The target is an acetyltransferase (GNAT) family protein from Roseobacteraceae.

Target sequence: MIRDATFVDWPAVDRMARQFRDSAAPWIAYEPARFRRTFDALVVQEHGCALMLENGKGILMAIALPSPFSGELVAQEIMWWIEPEARGRGREMLDAYETWARAIGAMRCGVTCLDDRTANLFARRGYERAELAYRVY

Starting nanobody binder, numbered sequentially like the target: QVQLVESGGGLVQAGGSLRLSCTASGRTSSIRAIAWFRQAPGKEREFLATVLYRDDKTYYMDSVKGRFTISRDKGKNTVYLQMDSLKPEDTAVYYCTAYSEENILGNYWGQGTQVTVSS

A model of the two together, with the target as the first chain:
């Protein structure tokens, strides 16, 4: 069962954000107080999305923003993490995310891949590769 | 753009009650939730309770559930925290914070109100 996250879910979200950071790049700074503010805002905002597995072992966070080109609403996943004992529940979470995006009128619903396994999952689900993101510092 | 003022703190004996108030002013129509946090000396600020403006649903930390009640007076732009069965461990500075639709990265905080629970 997928449910909306609430403010009391923060300890689980903090744990999963740290796991997500470790998986992506251990050099990325993680400031729990800052991330808490982001999480809380997405819980309460009309164009924010924070979805939780009922066992607290999966989180998907997303936001919808106007496209700079058209002004149309575009949904984009910010963080999606499922702990190992809840693997196999990814389809449920994506279904809920896509349902939310349609309900708020987003014209597109995007996700970000961490690795090739995840990219293959999205491709099988019908997502198309839209871009590669690069960063220098 | 949103100002918050807490009131109602003070000294109370264990087992007693207090009601805290958080009054919002400024661009209050953008507020989507008010939450209460507290910070004891030497500890991190901890979440206590929140009320969502869209449906008035409330959520509580387990440590205060059943003892604390958050409620909202829409006409006064005020959110209350009723604190019953107070314990010395509840001694802290209590803060309210607002989450607004116009500023997804920012919270608005009050100055805080001291609650001291004596044995």
């Amino acid at each position: 069962m997928i449910r909306d996250a609430t403010f009391v879910d923060w300890p689980a979200v903090d744990r999963m954000a740290r796991q997500f950071r470790d998986s992506a790049a251990p050099w990325i700074a993680y400031e729990p107080a800052r991330f808490r503010r982001t999480f809380d805002a997405l819980v309460v905002q009309e164009h924010g999305c924070a979805l939780m597995l009922e066992n607290g072992k999966g989180i998907l966070m997303a936001i919808a923003l106007p496209s700079p080109f058209s002004g149309e609403l575009v949904a984009q996943e910010i963080m999606w993490w499922i702990e190992p004992e809840a693997r196999g529940r990814g389809r449920e979470m994506l279904d809920a995310y896509e349902t939310w995006a349609r309900a708020i009128g987003a014209m597109r619903c995007g996700v970000t891949c961490l690795d090739d396994r995840t990219a293959n999952l999205f491709a099988r689900r019908g997502y198309e590769r839209a871009e590669l993101a690069y960063r220098v510092y | 753009q949103v100002q918050l003022v807490e009131s109602g703190g003070g000294l109370v004996q264990a087992g007693g009650s207090l009601r805290l108030s958080c009054t919002a002013s400024g661009r209050t129509s953008s507020i989507r939730a008010i939450a209460w946090f507290r910070q004891a000396p030497g500890k991190e600020r901890e979440f206590l309770a929140t009320v969502l403006y869209r449906d008035d649903k409330t959520y509580y930390m387990d440590s205060v559930k059943g003892r604390f009640t958050i409620s909202r007076d829409k006409g006064k732009n005020t959110v209350y925290l009723q604190m019953d069965s107070l314990k010395p461990e509840d001694t802290a500075v209590y803060y309210c914070t607002a989450y607004s639709e116009e500023n997804i990265l920012g919270n608005y905080w009050g100055q805080g109100t001291q609650v001291t629970v004596s044995s």

All structures and binding effects below are computed estimates that have not been tested by experiment.

## Mutant 1

With Y to T at binder position 59 (CDR2) and L to F at position 105 (CDR3), the interface is predicted to be more stable. T59 keeps the contact with target T6 and adds V8. F105 retains the backbone hydrogen bond to target R34, and its ring reaches T38, A41 and I63, a largely nonpolar patch. Elsewhere, binder R54 gains hydrogen bonds to the backbone of target V43 and V44. The changes share the credit, and this mutant becomes the current lead.

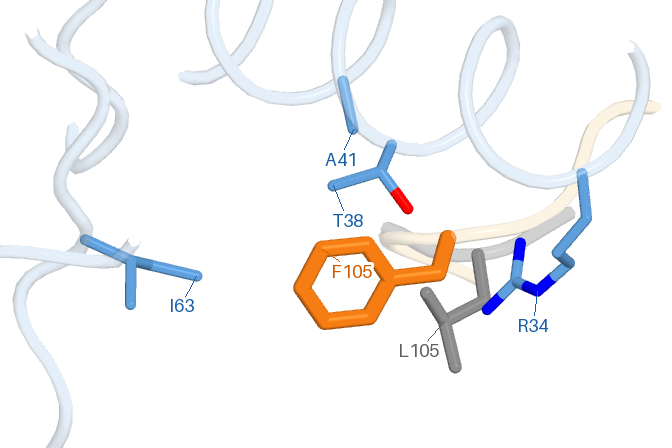
L to F at position 105, with the old side chain gray, the new one orange, and target R34, T38, A41 and I63 blue. These views use one predicted model apiece and draw its polar contacts as dashes; some don't hold up in repeat predictions, and the text doesn't count them.

## Mutant 2

Changing Y to S at position 99 and F to W at position 105, both in CDR3, greatly hurts predicted binding. No reliable bound arrangement emerges. In the lead, Y99 lies against target F7, D40 and V44 and hydrogen-bonds to D40. Serine probably cannot fill that space, and tryptophan may crowd its own site, but the effects cannot be separated.

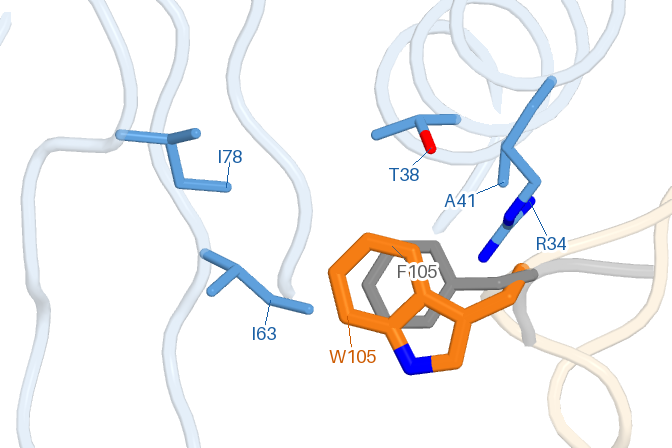
F to W at position 105, with target R34, T38, A41, I63 and I78.

## Mutant 3

Given R to Y at position 54 (CDR2) and S to H at position 100 (CDR3), modeled binding drops sharply. The binder cannot be placed with confidence. R54 had hydrogen-bonded to the backbone of target V43 and V44, and S100 had bonded through its own backbone to Q45. Tyrosine may be a poor substitute for arginine's flexible donor group, though either change could be responsible.

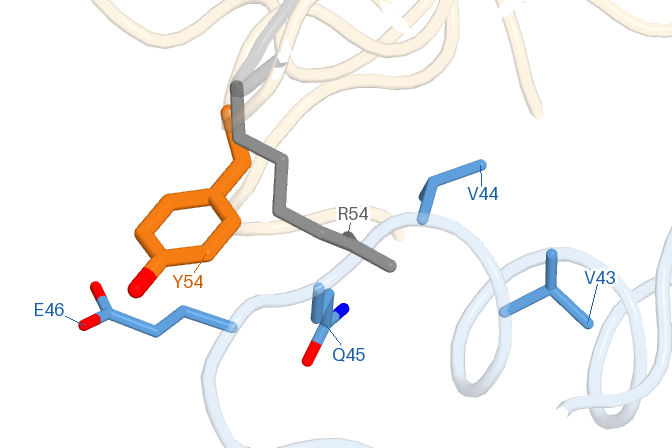
R to Y at position 54, with target V43, V44, Q45 and E46.

## Mutant 4

Should the binder carry F to D at position 105, its affinity is expected to fall steeply. The model finds no dependable complex. A short, charged side chain replaces the ring that covered target T38, A41 and I63, and burying a carboxylate there would probably cost hydration with little in return.

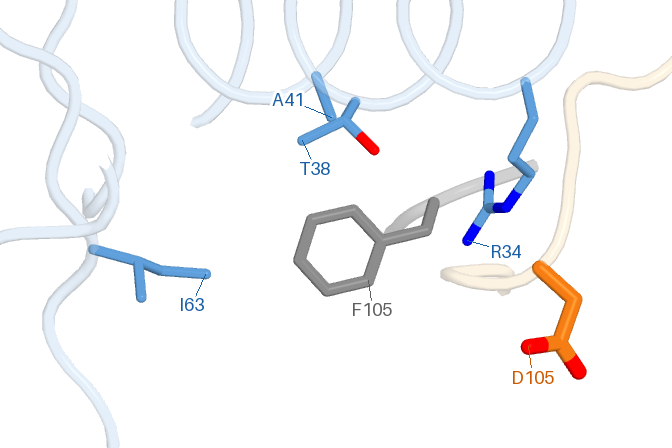
F to D at position 105, overlaid on the lead's pose, with target R34, T38, A41 and I63.

## Mutant 5

Swap in Y to D at position 99 and the design ends up a much weaker binder in the prediction. Its position on the target becomes uncertain. Aspartate lacks the ring that met target F7 and V44, and it would likely repel D40, with which tyrosine formed a hydrogen bond.

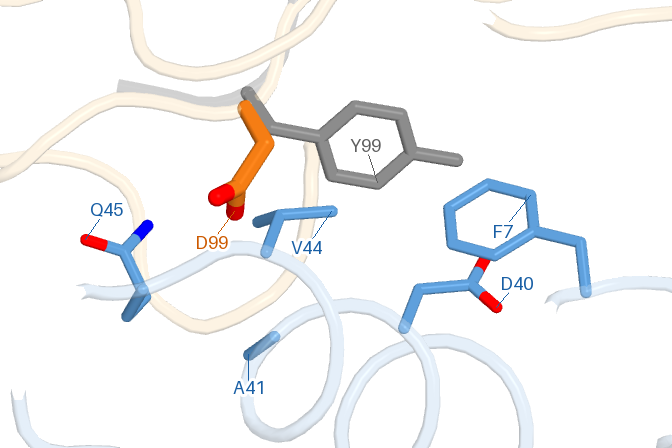
Y to D at position 99, overlaid on the lead's pose, with target F7, D40, A41, V44 and Q45.

## Mutant 6

The mutant with E to A at position 101 and N to E at position 107, both in CDR3, looks like a better binder than the current lead in the model. Position 101 only grazes target Q45 before and after. N107 hardly reached target R37, whereas E107 rests against it and forms a salt bridge. That charge pairing plausibly outweighs the loss of Y99's hydrogen bond to target D40, although neither change is tested alone. Both are carried forward.

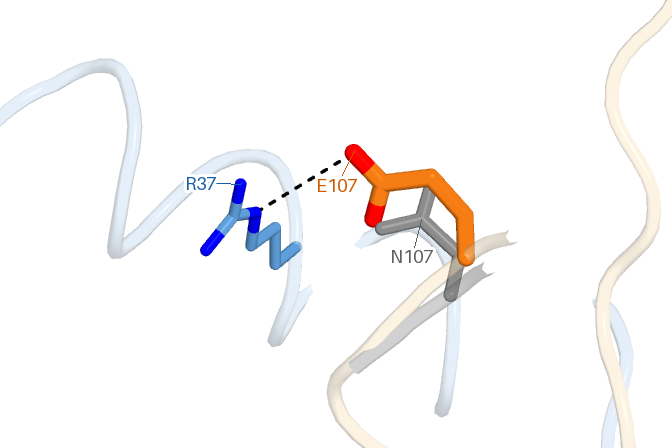
N to E at position 107, with target R37.

## Mutant 7

After S to Y at position 100, the modeled interface is less stable. The backbone hydrogen bond to target Q45 persists, and the ring adds no contact. Binder T97, A98 and Y99 gain contacts with target R37, but E107 loses its salt bridge and R54 its bond to target V43. The larger side chain may be shifting the loop. The lead keeps S100.

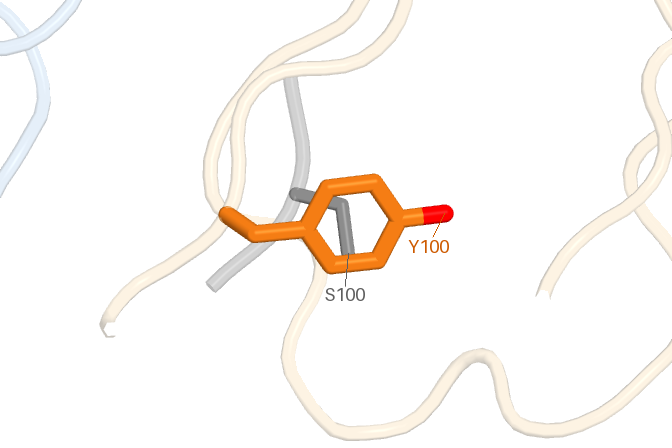
S to Y at position 100, with no target residue close enough to be drawn.

## Mutant 8

The N to D change at position 103 (CDR3) is predicted to help binding. Neither residue makes lasting contact with the target, so local contacts do not explain the result. Elsewhere, binder framework residues F37 and F47 settle against target R36, and T97 hydrogen-bonds to target R37, while contacts from R54, T59 and M61 are lost. The added negative charge may suit the target's nearby arginines or alter the loop's shape. This mutant becomes the current lead.

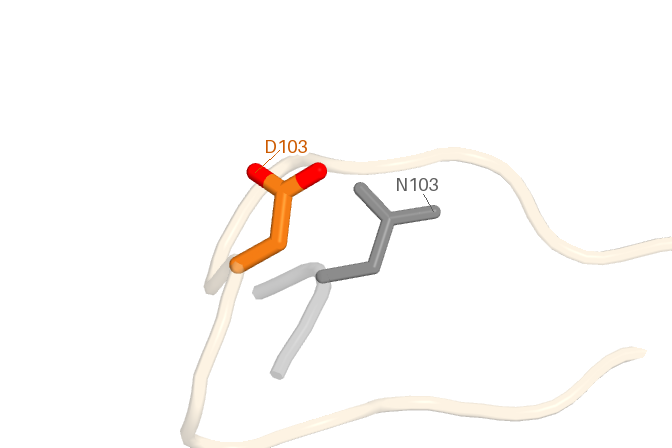
N to D at position 103, with no target residue near enough to show.

## Mutant 9

Given F to L at position 105, which restores the starting residue, computed binding drops. In the current lead, F105 covers target T38, A41, L42 and I63. Leucine keeps the backbone bond to R34, but its side chain reaches only T38. This isolated change suggests that being nonpolar is not enough and that the ring's breadth matters. F105 stays.

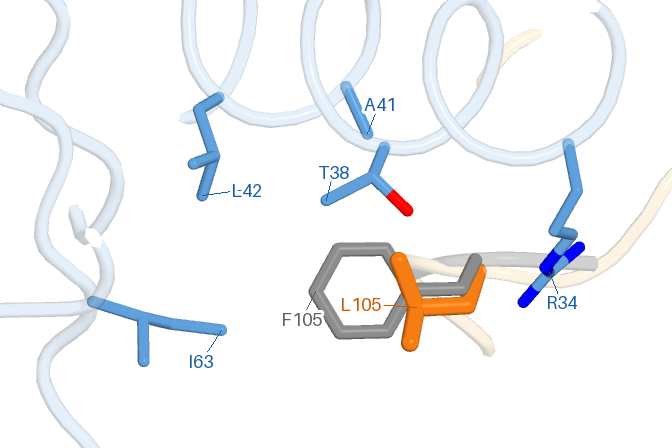
F to L at position 105, with target R34, T38, A41, L42 and I63.

## Mutant 10

Should the binder carry Y to V at position 99 and I to L at position 104 (CDR3), its predicted affinity falls markedly. No trustworthy placement is found. The lead's Y99 spans target F7, R37, D40, A41 and V44 and again hydrogen-bonds to D40, while I104 meets Q45 and I63. Valine's short reach and lack of a hydroxyl are likely causes, but leucine's different branching could contribute.

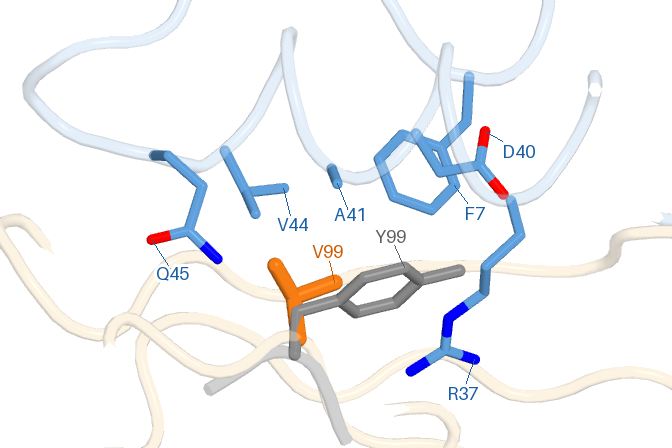
Y to V at position 99, overlaid on the lead's pose, with target F7, R37, D40, A41, V44 and Q45.

## Mutant 11

Swap in Y to N at position 99 and the design is expected to be a far weaker binder. Asparagine retains only the contact with target V44 and makes no hydrogen bond to D40. Binder F47, T97 and F105 also lose contacts. Since a neutral residue fares badly here, as aspartate did, the missing ring and hydroxyl probably matter apart from any charge repulsion.

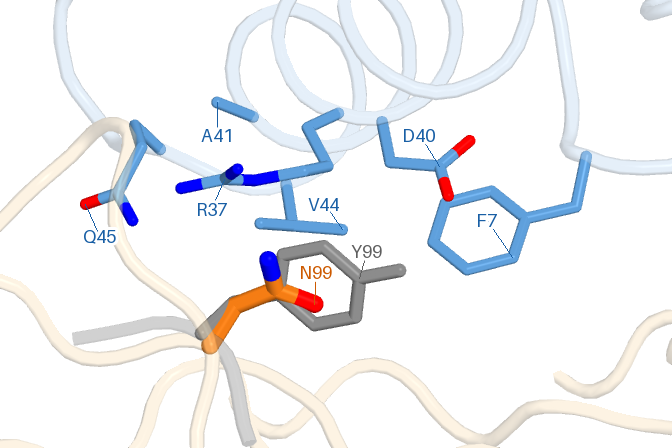
Y to N at position 99, with target F7, R37, D40, A41, V44 and Q45.

## Mutant 12

The mutant with T to S at position 59 is predicted to be a worse binder than the current lead. Threonine sits against target V8, whereas serine only brushes T6 and V8. Both have a hydroxyl, so threonine's methyl group probably supplies the useful nonpolar contact. T59 is retained.

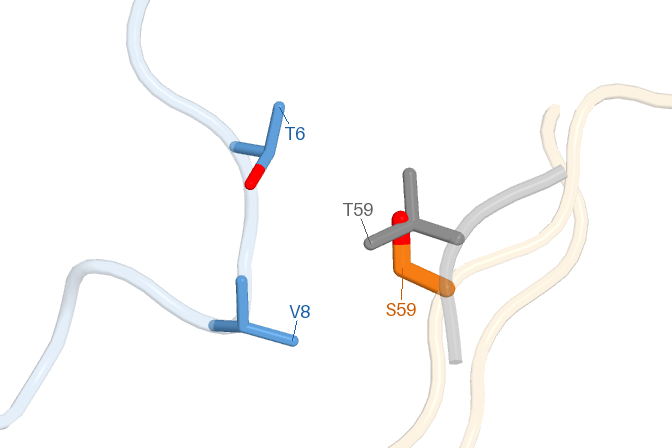
T to S at position 59, with target T6 and V8.

## Mutant 13

With R to K at position 32 (CDR1) and S to P at position 100, the computed interface is far less stable. Position 32 remains at the fringe, near target V44 and Q45, and P100 keeps the backbone bond to Q45. Binder F37, F47 and T97 lose their contacts with target R36 and R37, while R54, T59 and M61 regain theirs. Proline may constrain CDR3 and shift the binder, but its role is not isolated.

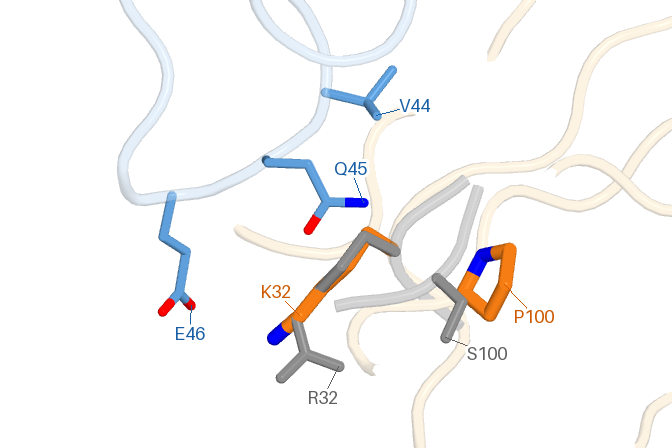
R to K at position 32 and S to P at position 100, with target V44, Q45 and E46.

## Mutant 14

The Y to T change at position 108 (CDR3) is about neutral for predicted binding. Both residues make only marginal contact with target R37, so this ring appears to contribute little. Binder R32 gains a contact with target E46 without evident benefit, and the lead keeps Y108.

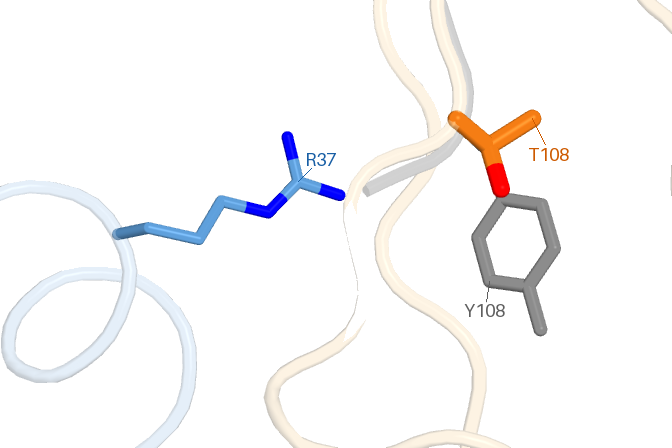
Y to T at position 108, with target R37.

## Mutant 15

Given F to E at position 105, modeled binding drops. Glutamate loses the contacts with target T38, A41, L42 and I63, along with the backbone bond to R34, which it now only skims. The penalty is smaller than it was for aspartate on an earlier lead, but this patch again appears to prefer a nonpolar ring to an acid.

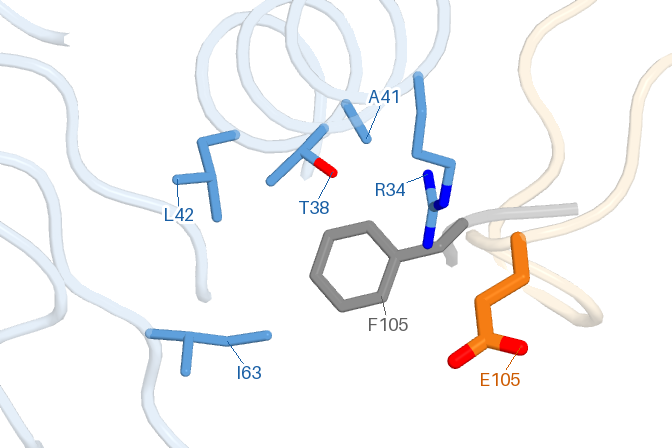
F to E at position 105, with target R34, T38, A41, L42 and I63.

## Mutant 16

Should the binder carry A to D at position 98 (CDR3) and Y to W at position 99, its expected affinity falls sharply. The complex cannot be modeled reliably. A98 had bonded to target R37 through its backbone, a role that needs no acid. Tryptophan is aromatic, but it is bulkier than tyrosine and lacks the hydroxyl suited to target D40. Either change may disrupt this stretch.

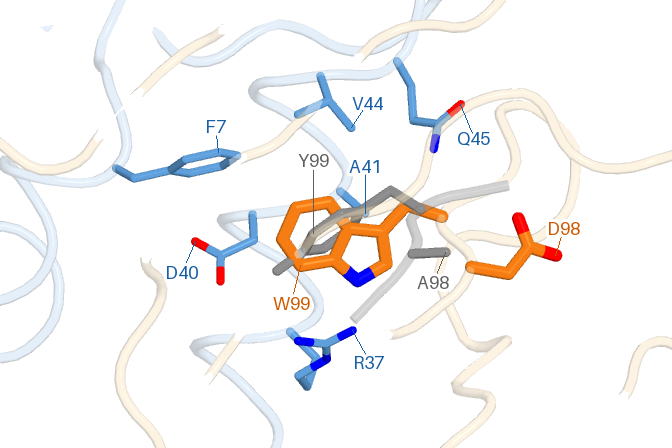
A to D at position 98 and Y to W at position 99, with target F7, R37, D40, A41, V44 and Q45.

## What the predictions favor

The best design is mutant 8, which differs from the start by T59, A101, D103, F105 and E107. It is predicted to bind far better than the starting nanobody, with moderate confidence in the modeled interface.

Final sequence: QVQLVESGGGLVQAGGSLRLSCTASGRTSSIRAIAWFRQAPGKEREFLATVLYRDDKTTYMDSVKGRFTISRDKGKNTVYLQMDSLKPEDTAVYYCTAYSAEDIFGEYWGQGTQVTVSS

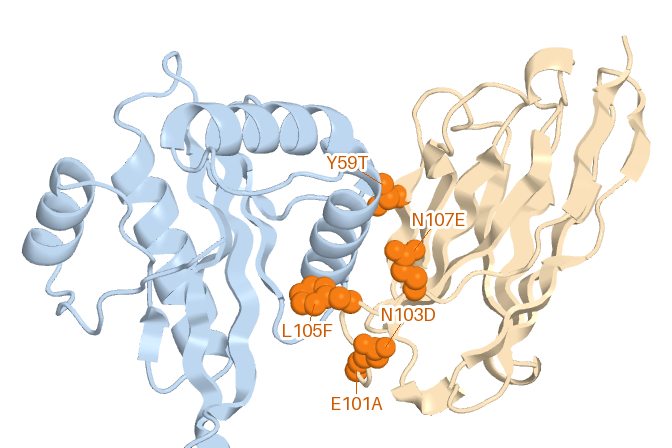
The final complex, with the target pale blue, the binder pale orange, and side chains that differ from the start as orange spheres.

The predictions favor a CDR3 that lays aromatic side chains along the target's helical surface from R34 to V44. Binder position 99 calls for tyrosine, which covers target F7, A41 and V44 and hydrogen-bonds to D40. Position 105 favors phenylalanine over the T38, A41, L42 and I63 patch. Threonine at 59 meets target V8, and framework F37 and F47 support the interface at target R36.

Acidic residues appear useful at the edges. Binder E107, introduced together with A101, ends up resting on target R37 and salt-bridged to R34, while D103 improves the prediction without steady contact.

The models argue against small polar residues at 99, acids or leucine at 105, and serine at 59. Serine is also the safest choice at 100, where every mutant with a replacement fares worse even though the lead's hydrogen bond uses only the backbone.